# Tuning a minibinder against a BrnT family toxin

The target is a BrnT family toxin from *Sessilibacter corallicola*.

Target sequence: MSVEDLEFEWDEDKNTVNIFKHGIDFWDAIYIWSDPIRQERYDIEHSNSNEDRWQTIGVSRFGVLMVVYTDKVNFEESDIRIISARKAESHEVKQYQTMTYSNGAML

Starting binder sequence: DLLKILKALASPATIELYEKIAREHEAEEKAAAAKGKDLEVTLTVNVDGREKPVTLVFDGDNNVEIRVLVPVEKDGETKEAPLKIHLQLPQ

Backbone model:
Amino acid sequence: MSVEDLEFEWDEDKNTVNIFKHGIDFWDAIYIWSDPIRQERYDIEHSNSNEDRWQTIGVSRFGVLMVVYTDKVNFEESDIRIISARKAESHEVKQYQTMTYSNGAML
Amino acid sequence: DLLKILKALASPATIELYEKIAREHEAEEKAAAAKGKDLEVTLTVNVDGREKPVTLVFDGDNNVEIRVLVPVEKDGETKEAPLKIHLQLPQ
């Protein structure tokens, strides 16, 4: 599913902190859901019995991002709750690029 | 190793296998879509000499989501955790 098929929510105070810390606005980060080769990794360190967290790696106009989300939403109409967003680290970019090379005719 | 798994899942031969499976299951995919469901197919992929189970989820629009368990480290132990990879198959 891509960004136009999903409803996103977040805590605006968390977004303000994220912009200060990482320079990434959640409004901009959600567009990685339109990346047809994005990867989603279960966040085993920050998930628990009450909440599953996922790390999504995908390309944006700011380069490759890592976005943490949960499907434990506060609003019934929402599909995804954004928790944090940052530029991907070099090892994360390398992992992402493995799929880029395989799909090279399209990228 | 995560990179070895990703390279195996993304190899040209494996991508051709995804395309073959999509063609062979076209009728099942359409039947699932009529019920508002995606088609799921399980197979194995050879990664560094070992067979690794993989689930393919087809949405009917040339998109495939590949689901696999990958090793992760937590509390000094190696555990397995879900990874989902998205691809758009060539037309």

All structures and binding effects described here were computed, not measured.

## Mutant 1

Changing the binder's leucine 2 to lysine and leucine 6 to methionine, both in its first helix, lowered predicted affinity. Both leucines had rested against the target's Gln95, and Leu6 also against Thr98. Met6 met the target's Met99 instead, while Lys2 sat near the target's Arg41, where like charges may have repelled. The starting design remained the parent sequence.

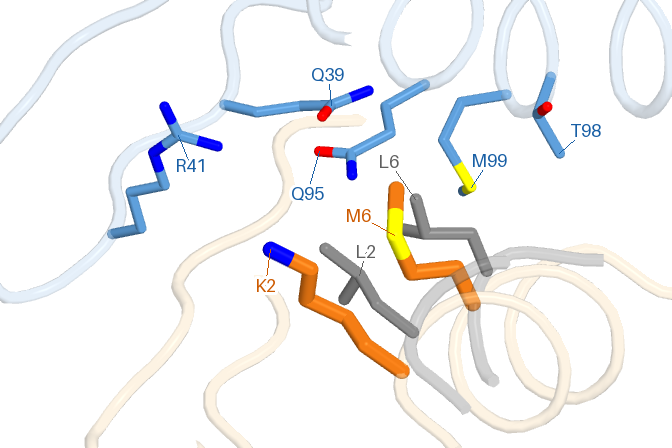
Leucine 6 to methionine and leucine 2 to lysine near the target's Arg41, Gln95, Thr98 and Met99, with old side chains gray, new ones orange and target residues blue. Here and below, any dashes link polar atoms that lie close in one sampled model; a bond that most other predictions lack is treated as absent in the text.

## Mutant 2

Leucine 2 to serine, leucine 6 to phenylalanine, serine 11 to glutamate and leucine 87 to valine together gave a predicted loss. Ser2 hydrogen-bonded to the target's Gln95, and Phe6 added contact with its Gln39 and Met99. However, Val87, on the binder's fourth strand, met the target's Asn103 while giving up Met99 and a backbone hydrogen bond to Pro36. Glu11 made no lasting contact.

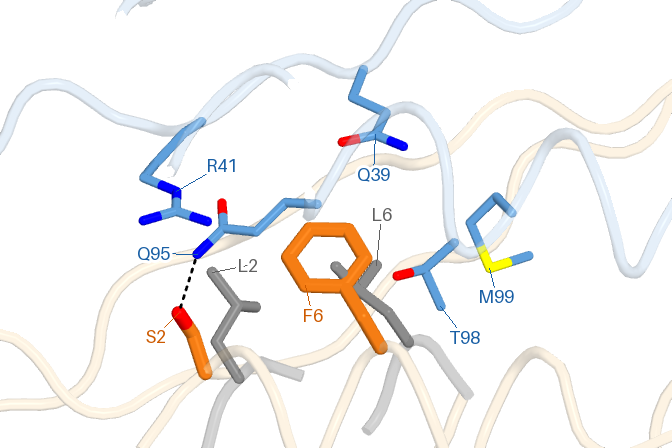
Leucine 6 to phenylalanine and leucine 2 to serine beside the target's Gln39, Gln95, Thr98 and Met99.

## Mutant 3

With leucine 2 to glycine, leucine 3 to lysine, histidine 86 to phenylalanine and glutamine 88 to tyrosine, predicted binding was weaker. Gly2 and Lys3 lost the leucines' hold on the target helix around Lys94 and Gln95, plausibly because less nonpolar surface was buried. Phe86 kept the backbone bond to the target's Arg38 but traded Ile37 for Glu40, and Tyr88 only grazed the target's Pro36.

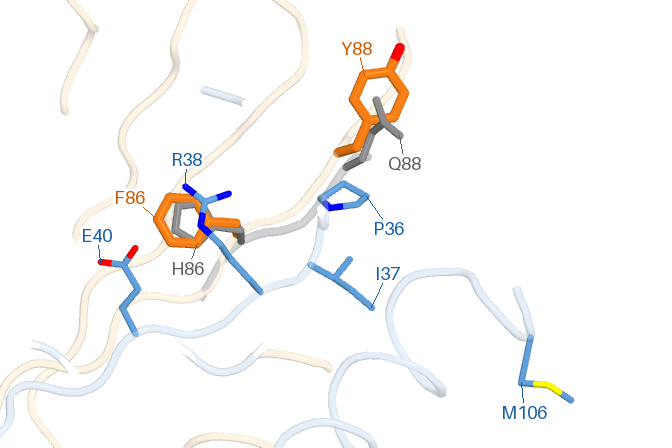
Histidine 86 to phenylalanine and glutamine 88 to tyrosine near the target's Pro36, Ile37, Arg38 and Glu40.

## Mutant 4

Two fourth-strand substitutions, lysine 79 to aspartate and proline 82 to methionine, were computed to be unfavorable. Asp79 still touched the target's Ile44. Met82 retained the backbone hydrogen bond to the target's Tyr42 and the contact with Trp54, but no longer nestled against Tyr42. Proline rings often stack well on aromatic side chains, so that fit may have mattered.

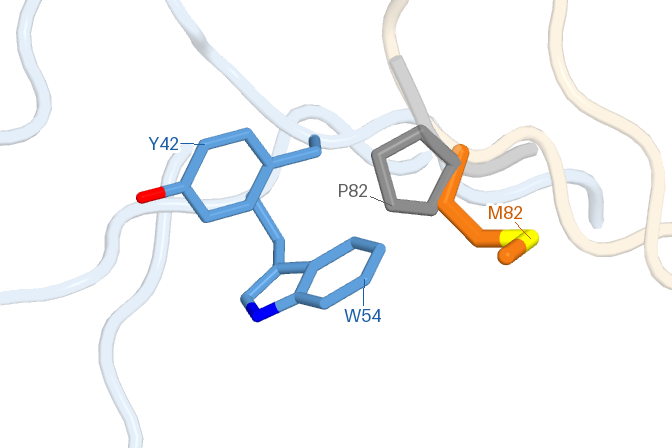
Proline 82 to methionine beside the target's Tyr42 and Trp54.

## Mutant 5

Predicted affinity rose with aspartate 59 to glutamine and alanine 81 to valine. Ala81 had reached only the target's Tyr42, whereas Val81 also met Arg41 and Ile44. Valine's branched side chain suits a strand and probably filled this space better. Position 59 made no steady contact in either form, though an indirect effect cannot be excluded. This mutant became the parent sequence.

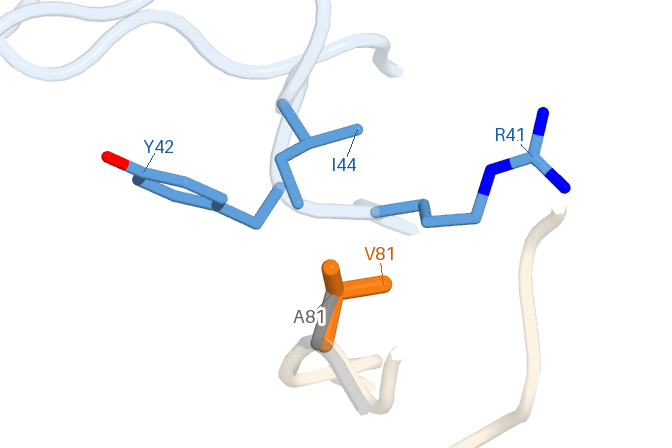
Alanine 81 to valine among the target's Arg41, Tyr42 and Ile44.

## Mutant 6

Histidine 86 to threonine with leucine 87 to phenylalanine produced a large predicted loss. His86 had lain against the target's Ile37 and Arg38 and hydrogen-bonded to Glu40. The shorter Thr86 gave these up and touched Pro36, although the backbone bond to Arg38 survived. Phe87 still met the target's Met99 but lost its backbone bond to Pro36. Either change could have loosened this end of the strand.

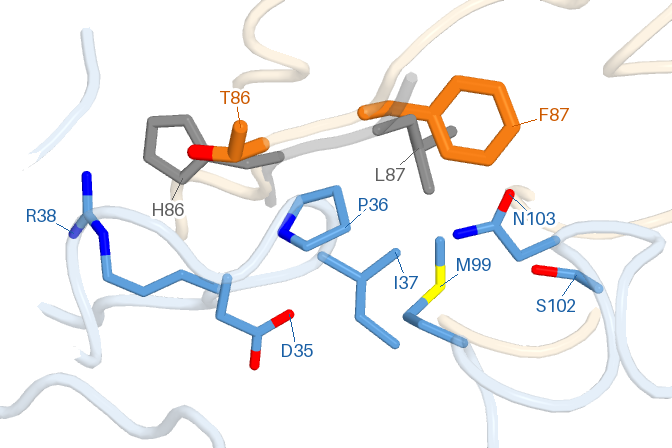
Histidine 86 to threonine and leucine 87 to phenylalanine near the target's Pro36, Ile37, Arg38 and Met99.

## Mutant 7

Combining leucine 6 to phenylalanine, glutamine 59 to methionine, valine 81 to isoleucine and glutamine 88 to threonine weakened predicted binding. Phe6 added the target's Gln39 to its neighbors, but Ile81 and the binder's Leu83 both lost the target's Arg41, and Leu87 lost the target's Met99. The bulkier side chains may have shifted the strand. Met59 and Thr88 had little or no contact.

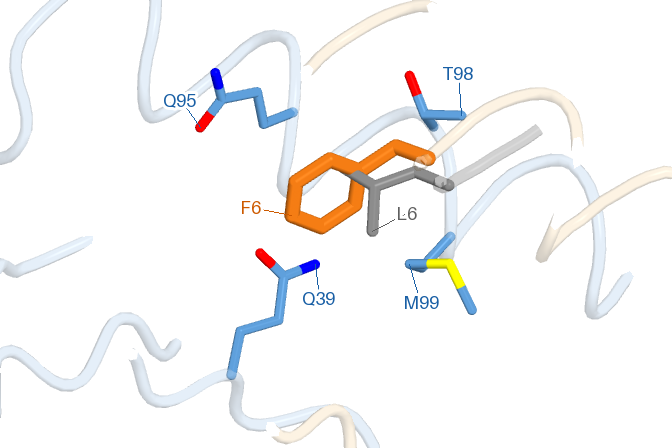
Leucine 6 to phenylalanine beside the target's Gln39, Gln95, Thr98 and Met99.

## Mutant 8

After leucine 6 to asparagine and isoleucine 15 to glutamine, predicted affinity fell sharply. In the parent sequence, Leu6 lay against the target's Gln95, Thr98 and Met99. Asn6 kept Thr98 and hydrogen-bonded to the Gln95 backbone, probably poor compensation for the lost hydrophobic contact. Position 15, in the second helix, had no steady target contact, though a polar residue there might have affected the fold.

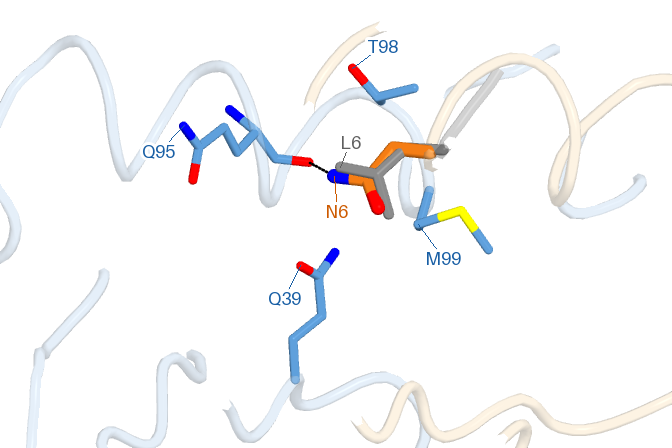
Leucine 6 to asparagine facing the target's Gln95, Thr98 and Met99.

## Mutant 9

Proline 82 to phenylalanine, leucine 83 to valine, isoleucine 85 to valine and proline 90 to isoleucine left predicted affinity lower. Like methionine earlier, Phe82 kept the backbone bond to the target's Tyr42 but lost the packing against it. The new valines preserved their predecessors' contacts, while the binder's Val81 lost the target's Arg41. Ile90 newly touched the target's Ala105, evidently without offsetting the losses.

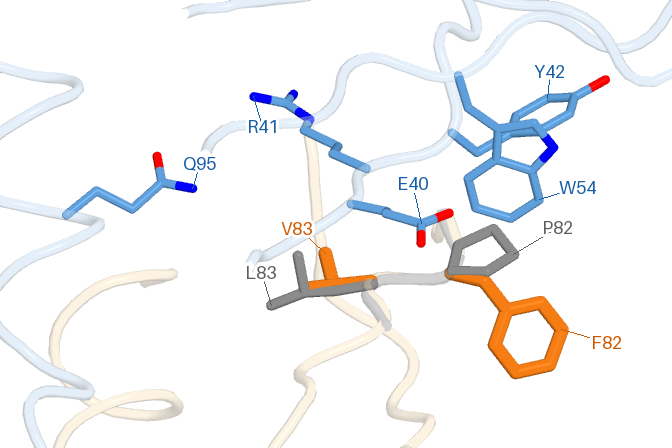
Proline 82 to phenylalanine and leucine 83 to valine near the target's Arg41, Tyr42 and Trp54.

## Mutant 10

Leucine 3 to methionine and leucine 83 to methionine brought a predicted gain. Met3 touched the target's Gln95 as well as Lys94, and Met83 touched Gln39 as well as Arg41. The binder's Val70 also met Arg41. Long, flexible methionines may have settled more easily along these side chains, although Leu87 lost its backbone bond to the target's Pro36. Both substitutions entered the parent sequence.

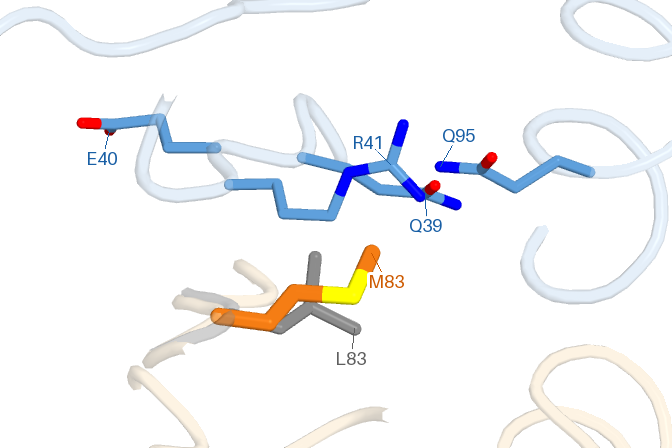
Leucine 83 to methionine beside the target's Gln39 and Arg41.

## Mutant 11

Predicted binding was much weaker with leucine 6 to tyrosine and proline 82 to phenylalanine. Tyr6 kept leucine's contacts and hydrogen-bonded to the target's Gln39, but the binder's Met83 lost both Gln39 and Arg41, suggesting that the large rings displaced it. Phe82 again lacked proline's fit against the target's Tyr42.

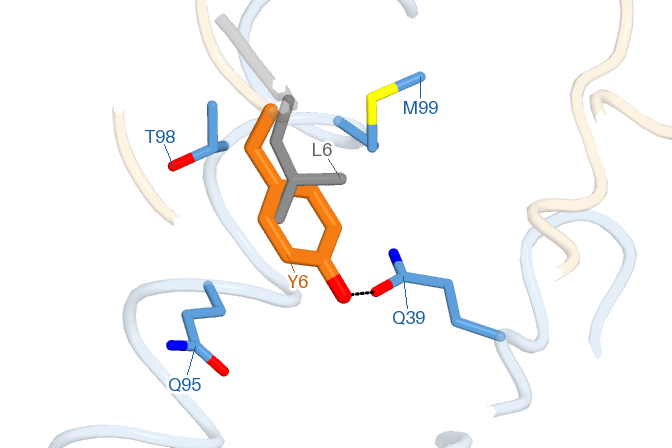
Leucine 6 to tyrosine near the target's Gln39, Gln95, Thr98 and Met99.

## Mutant 12

Leucine 2 to asparagine with histidine 86 to arginine left predicted affinity about the same. Asn2 exchanged contact with the target's Gln95 for a hydrogen bond to Arg41. Arg86 still lay along the target's Ile37 and Arg38 and formed a salt bridge with Glu40, a benefit perhaps canceled by the nearby positive charge of Arg38. The parent sequence stayed in place.

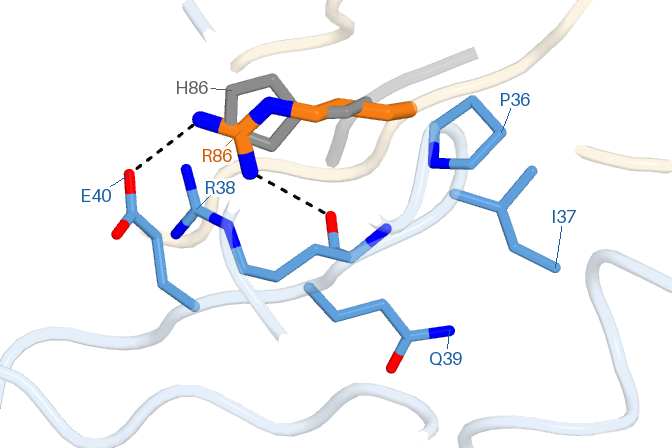
Histidine 86 to arginine among the target's Ile37, Arg38 and Glu40.

## Mutant 13

Leucine 2 to phenylalanine and isoleucine 15 to leucine were computed to be roughly neutral. Phe2 rested on the target's Gln95 as leucine had. Leu15 met the target's Tyr101, as did the binder's Glu19 and Pro90. These extra contacts brought no clear predicted benefit, and neither substitution was kept.

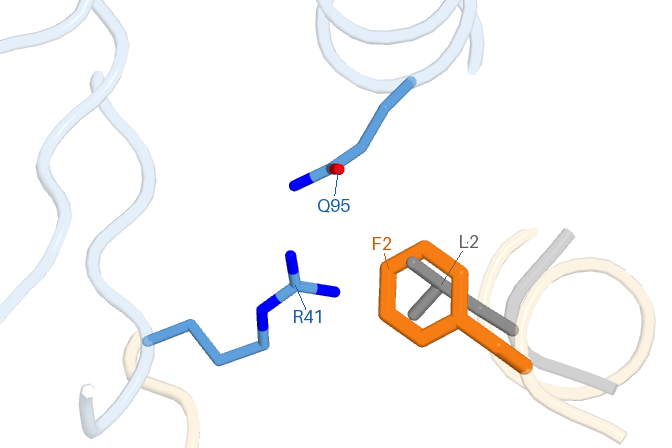
Leucine 2 to phenylalanine near the target's Arg41 and Gln95.

## Mutant 14

Pairing leucine 6 to phenylalanine with isoleucine 15 to leucine lowered predicted affinity. Phe6 gained the target's Gln39 but lost Thr98, while Leu15 merely brushed the target's Ser102. Since Leu15 had appeared in the preceding neutral mutant, the ring at position 6 was the likelier cause.

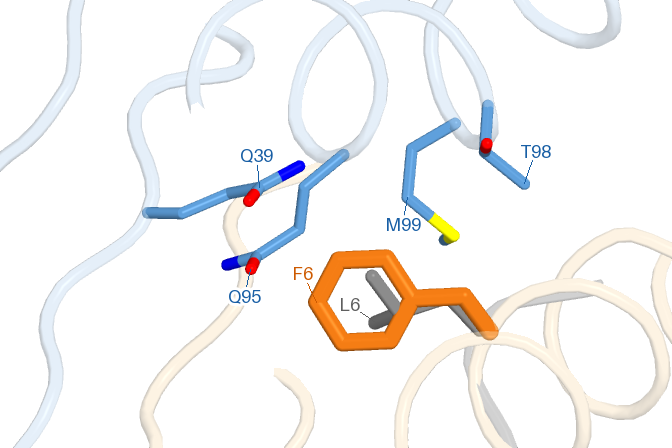
Leucine 6 to phenylalanine with the target's Gln39, Gln95, Thr98 and Met99.

## Mutant 15

Leucine 6 to phenylalanine alongside glutamate 19 to leucine resulted in a predicted loss. Here Phe6 reached the target's Gln39 at the expense of Met99, and position 19 had no steady contact before or after. Every Phe6 mutant so far had weaker predicted binding whatever its contacts, suggesting that the ring fitted less well than leucine.

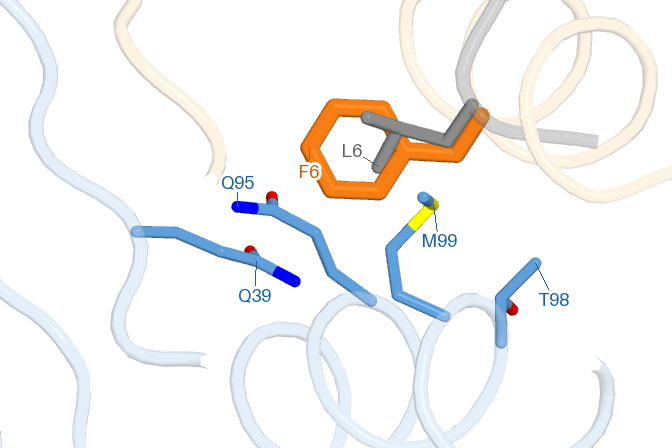
Leucine 6 to phenylalanine facing the target's Gln39, Gln95, Thr98 and Met99.

## Mutant 16

With glutamate 19 to valine, valine 72 to alanine, isoleucine 85 to valine and leucine 87 to methionine, predicted affinity was higher. Met87 gave up the target's Met99 but restored the backbone bond to Pro36, while Val85 still met Met99. Ala72 lost the target's Arg41, the binder's Lys74 lost a hydrogen bond to the target's Ile44, and Val19 made no steady contact. Better strand pairing may have helped, but the contacts did not single out a cause. All four substitutions were carried forward.

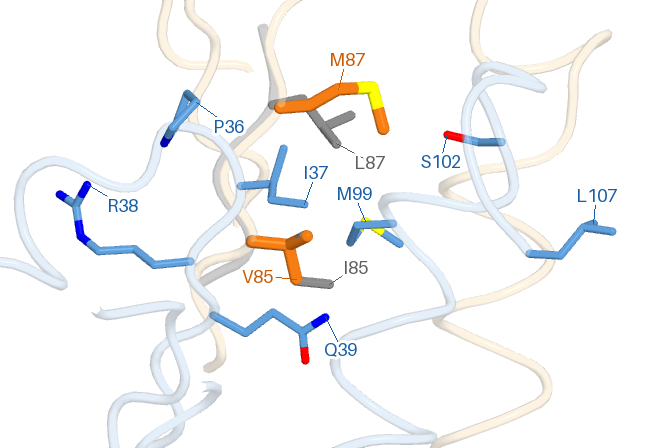
Leucine 87 to methionine and isoleucine 85 to valine near the target's Pro36, Gln39 and Met99.

## Mutant 17

Aspartate 75 to asparagine and valine 81 to phenylalanine were together computed to be unfavorable. Position 75, in a loop, had no steady contact either way. Like isoleucine earlier, Phe81 kept the target's Tyr42 and Ile44 but lost Arg41, and the binder's Lys79 came away from Ile44. The site seemed to suit nothing larger than valine.

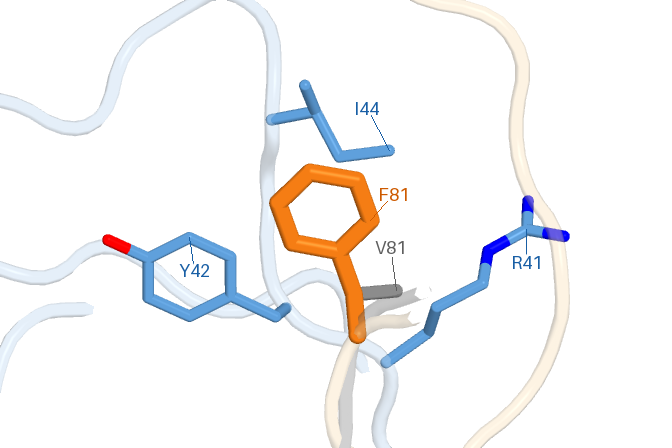
Valine 81 to phenylalanine beside the target's Arg41, Tyr42 and Ile44.

## Mutant 18

Predicted binding was essentially unchanged by asparagine 63 to alanine and lysine 79 to glutamate. Ala63 lost only a glancing contact with the target's Pro36. Glu79 touched the target's Ile44 as lysine had, suggesting that charge mattered little there. The parent sequence was retained.

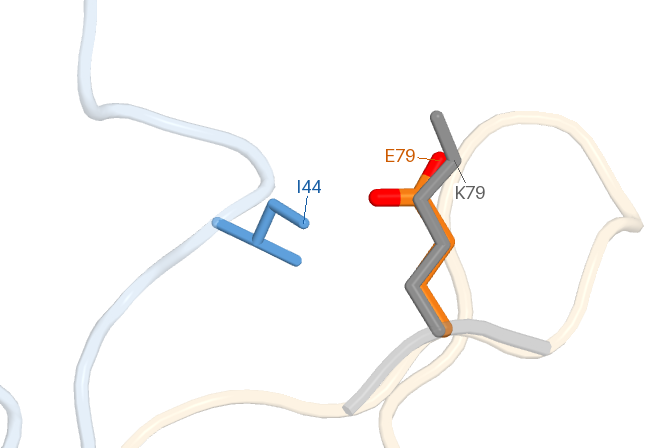
Lysine 79 to glutamate next to the target's Ile44.

## What the target wants from a binder

Mutant 16 was the best design overall, with far stronger predicted binding than the start and a confidently modeled interface.

Final binder sequence: DLMKILKALASPATIELYVKIAREHEAEEKAAAAKGKDLEVTLTVNVDGREKPVTLVFQGDNNVEIRVLVPAEKDGETKEVPMKVHMQLPQ

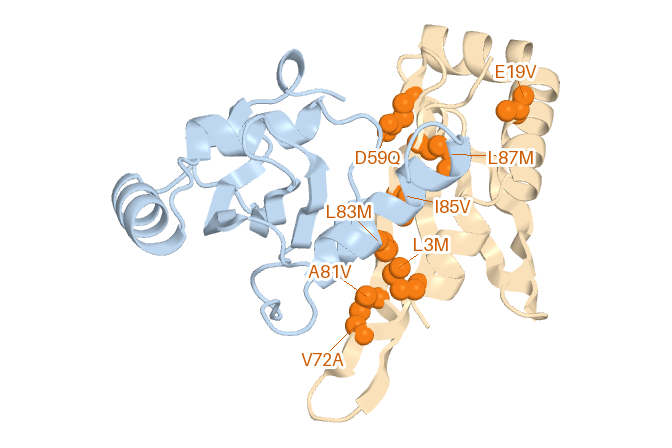
The final complex, with the target pale blue, the binder pale orange and side chains that differ from the start shown as orange spheres.

The predictions favored a binder strand paired with the target, with backbone hydrogen bonds from binder positions 82, 84, 86 and 87 to the target's Tyr42, Glu40, Arg38 and Pro36. Along it, they favored valine at 81 among the target's Arg41, Tyr42 and Ile44, proline at 82 against Tyr42 and Trp54, and methionine at 83 along Gln39 and Arg41. Position 86 suited histidine or arginine, able to cover the target's Ile37 and Arg38 and bond to Glu40. Valine at 85 and methionine at 87 completed the best strand.

Against the target's helix at Gln95, Thr98 and Met99, the predictions favored nonpolar, non-aromatic side chains: methionine at binder position 3 and especially leucine at 6. Positions 2 and 79 appeared more tolerant.

Because substitutions always came in groups, these preferences are inferences. The predictions argued against replacing the binder's Leu6 or Pro82, enlarging Val81, or placing lysine at position 2 near the target's Arg41. An added hydrogen bond or aromatic contact did not by itself signal stronger predicted binding.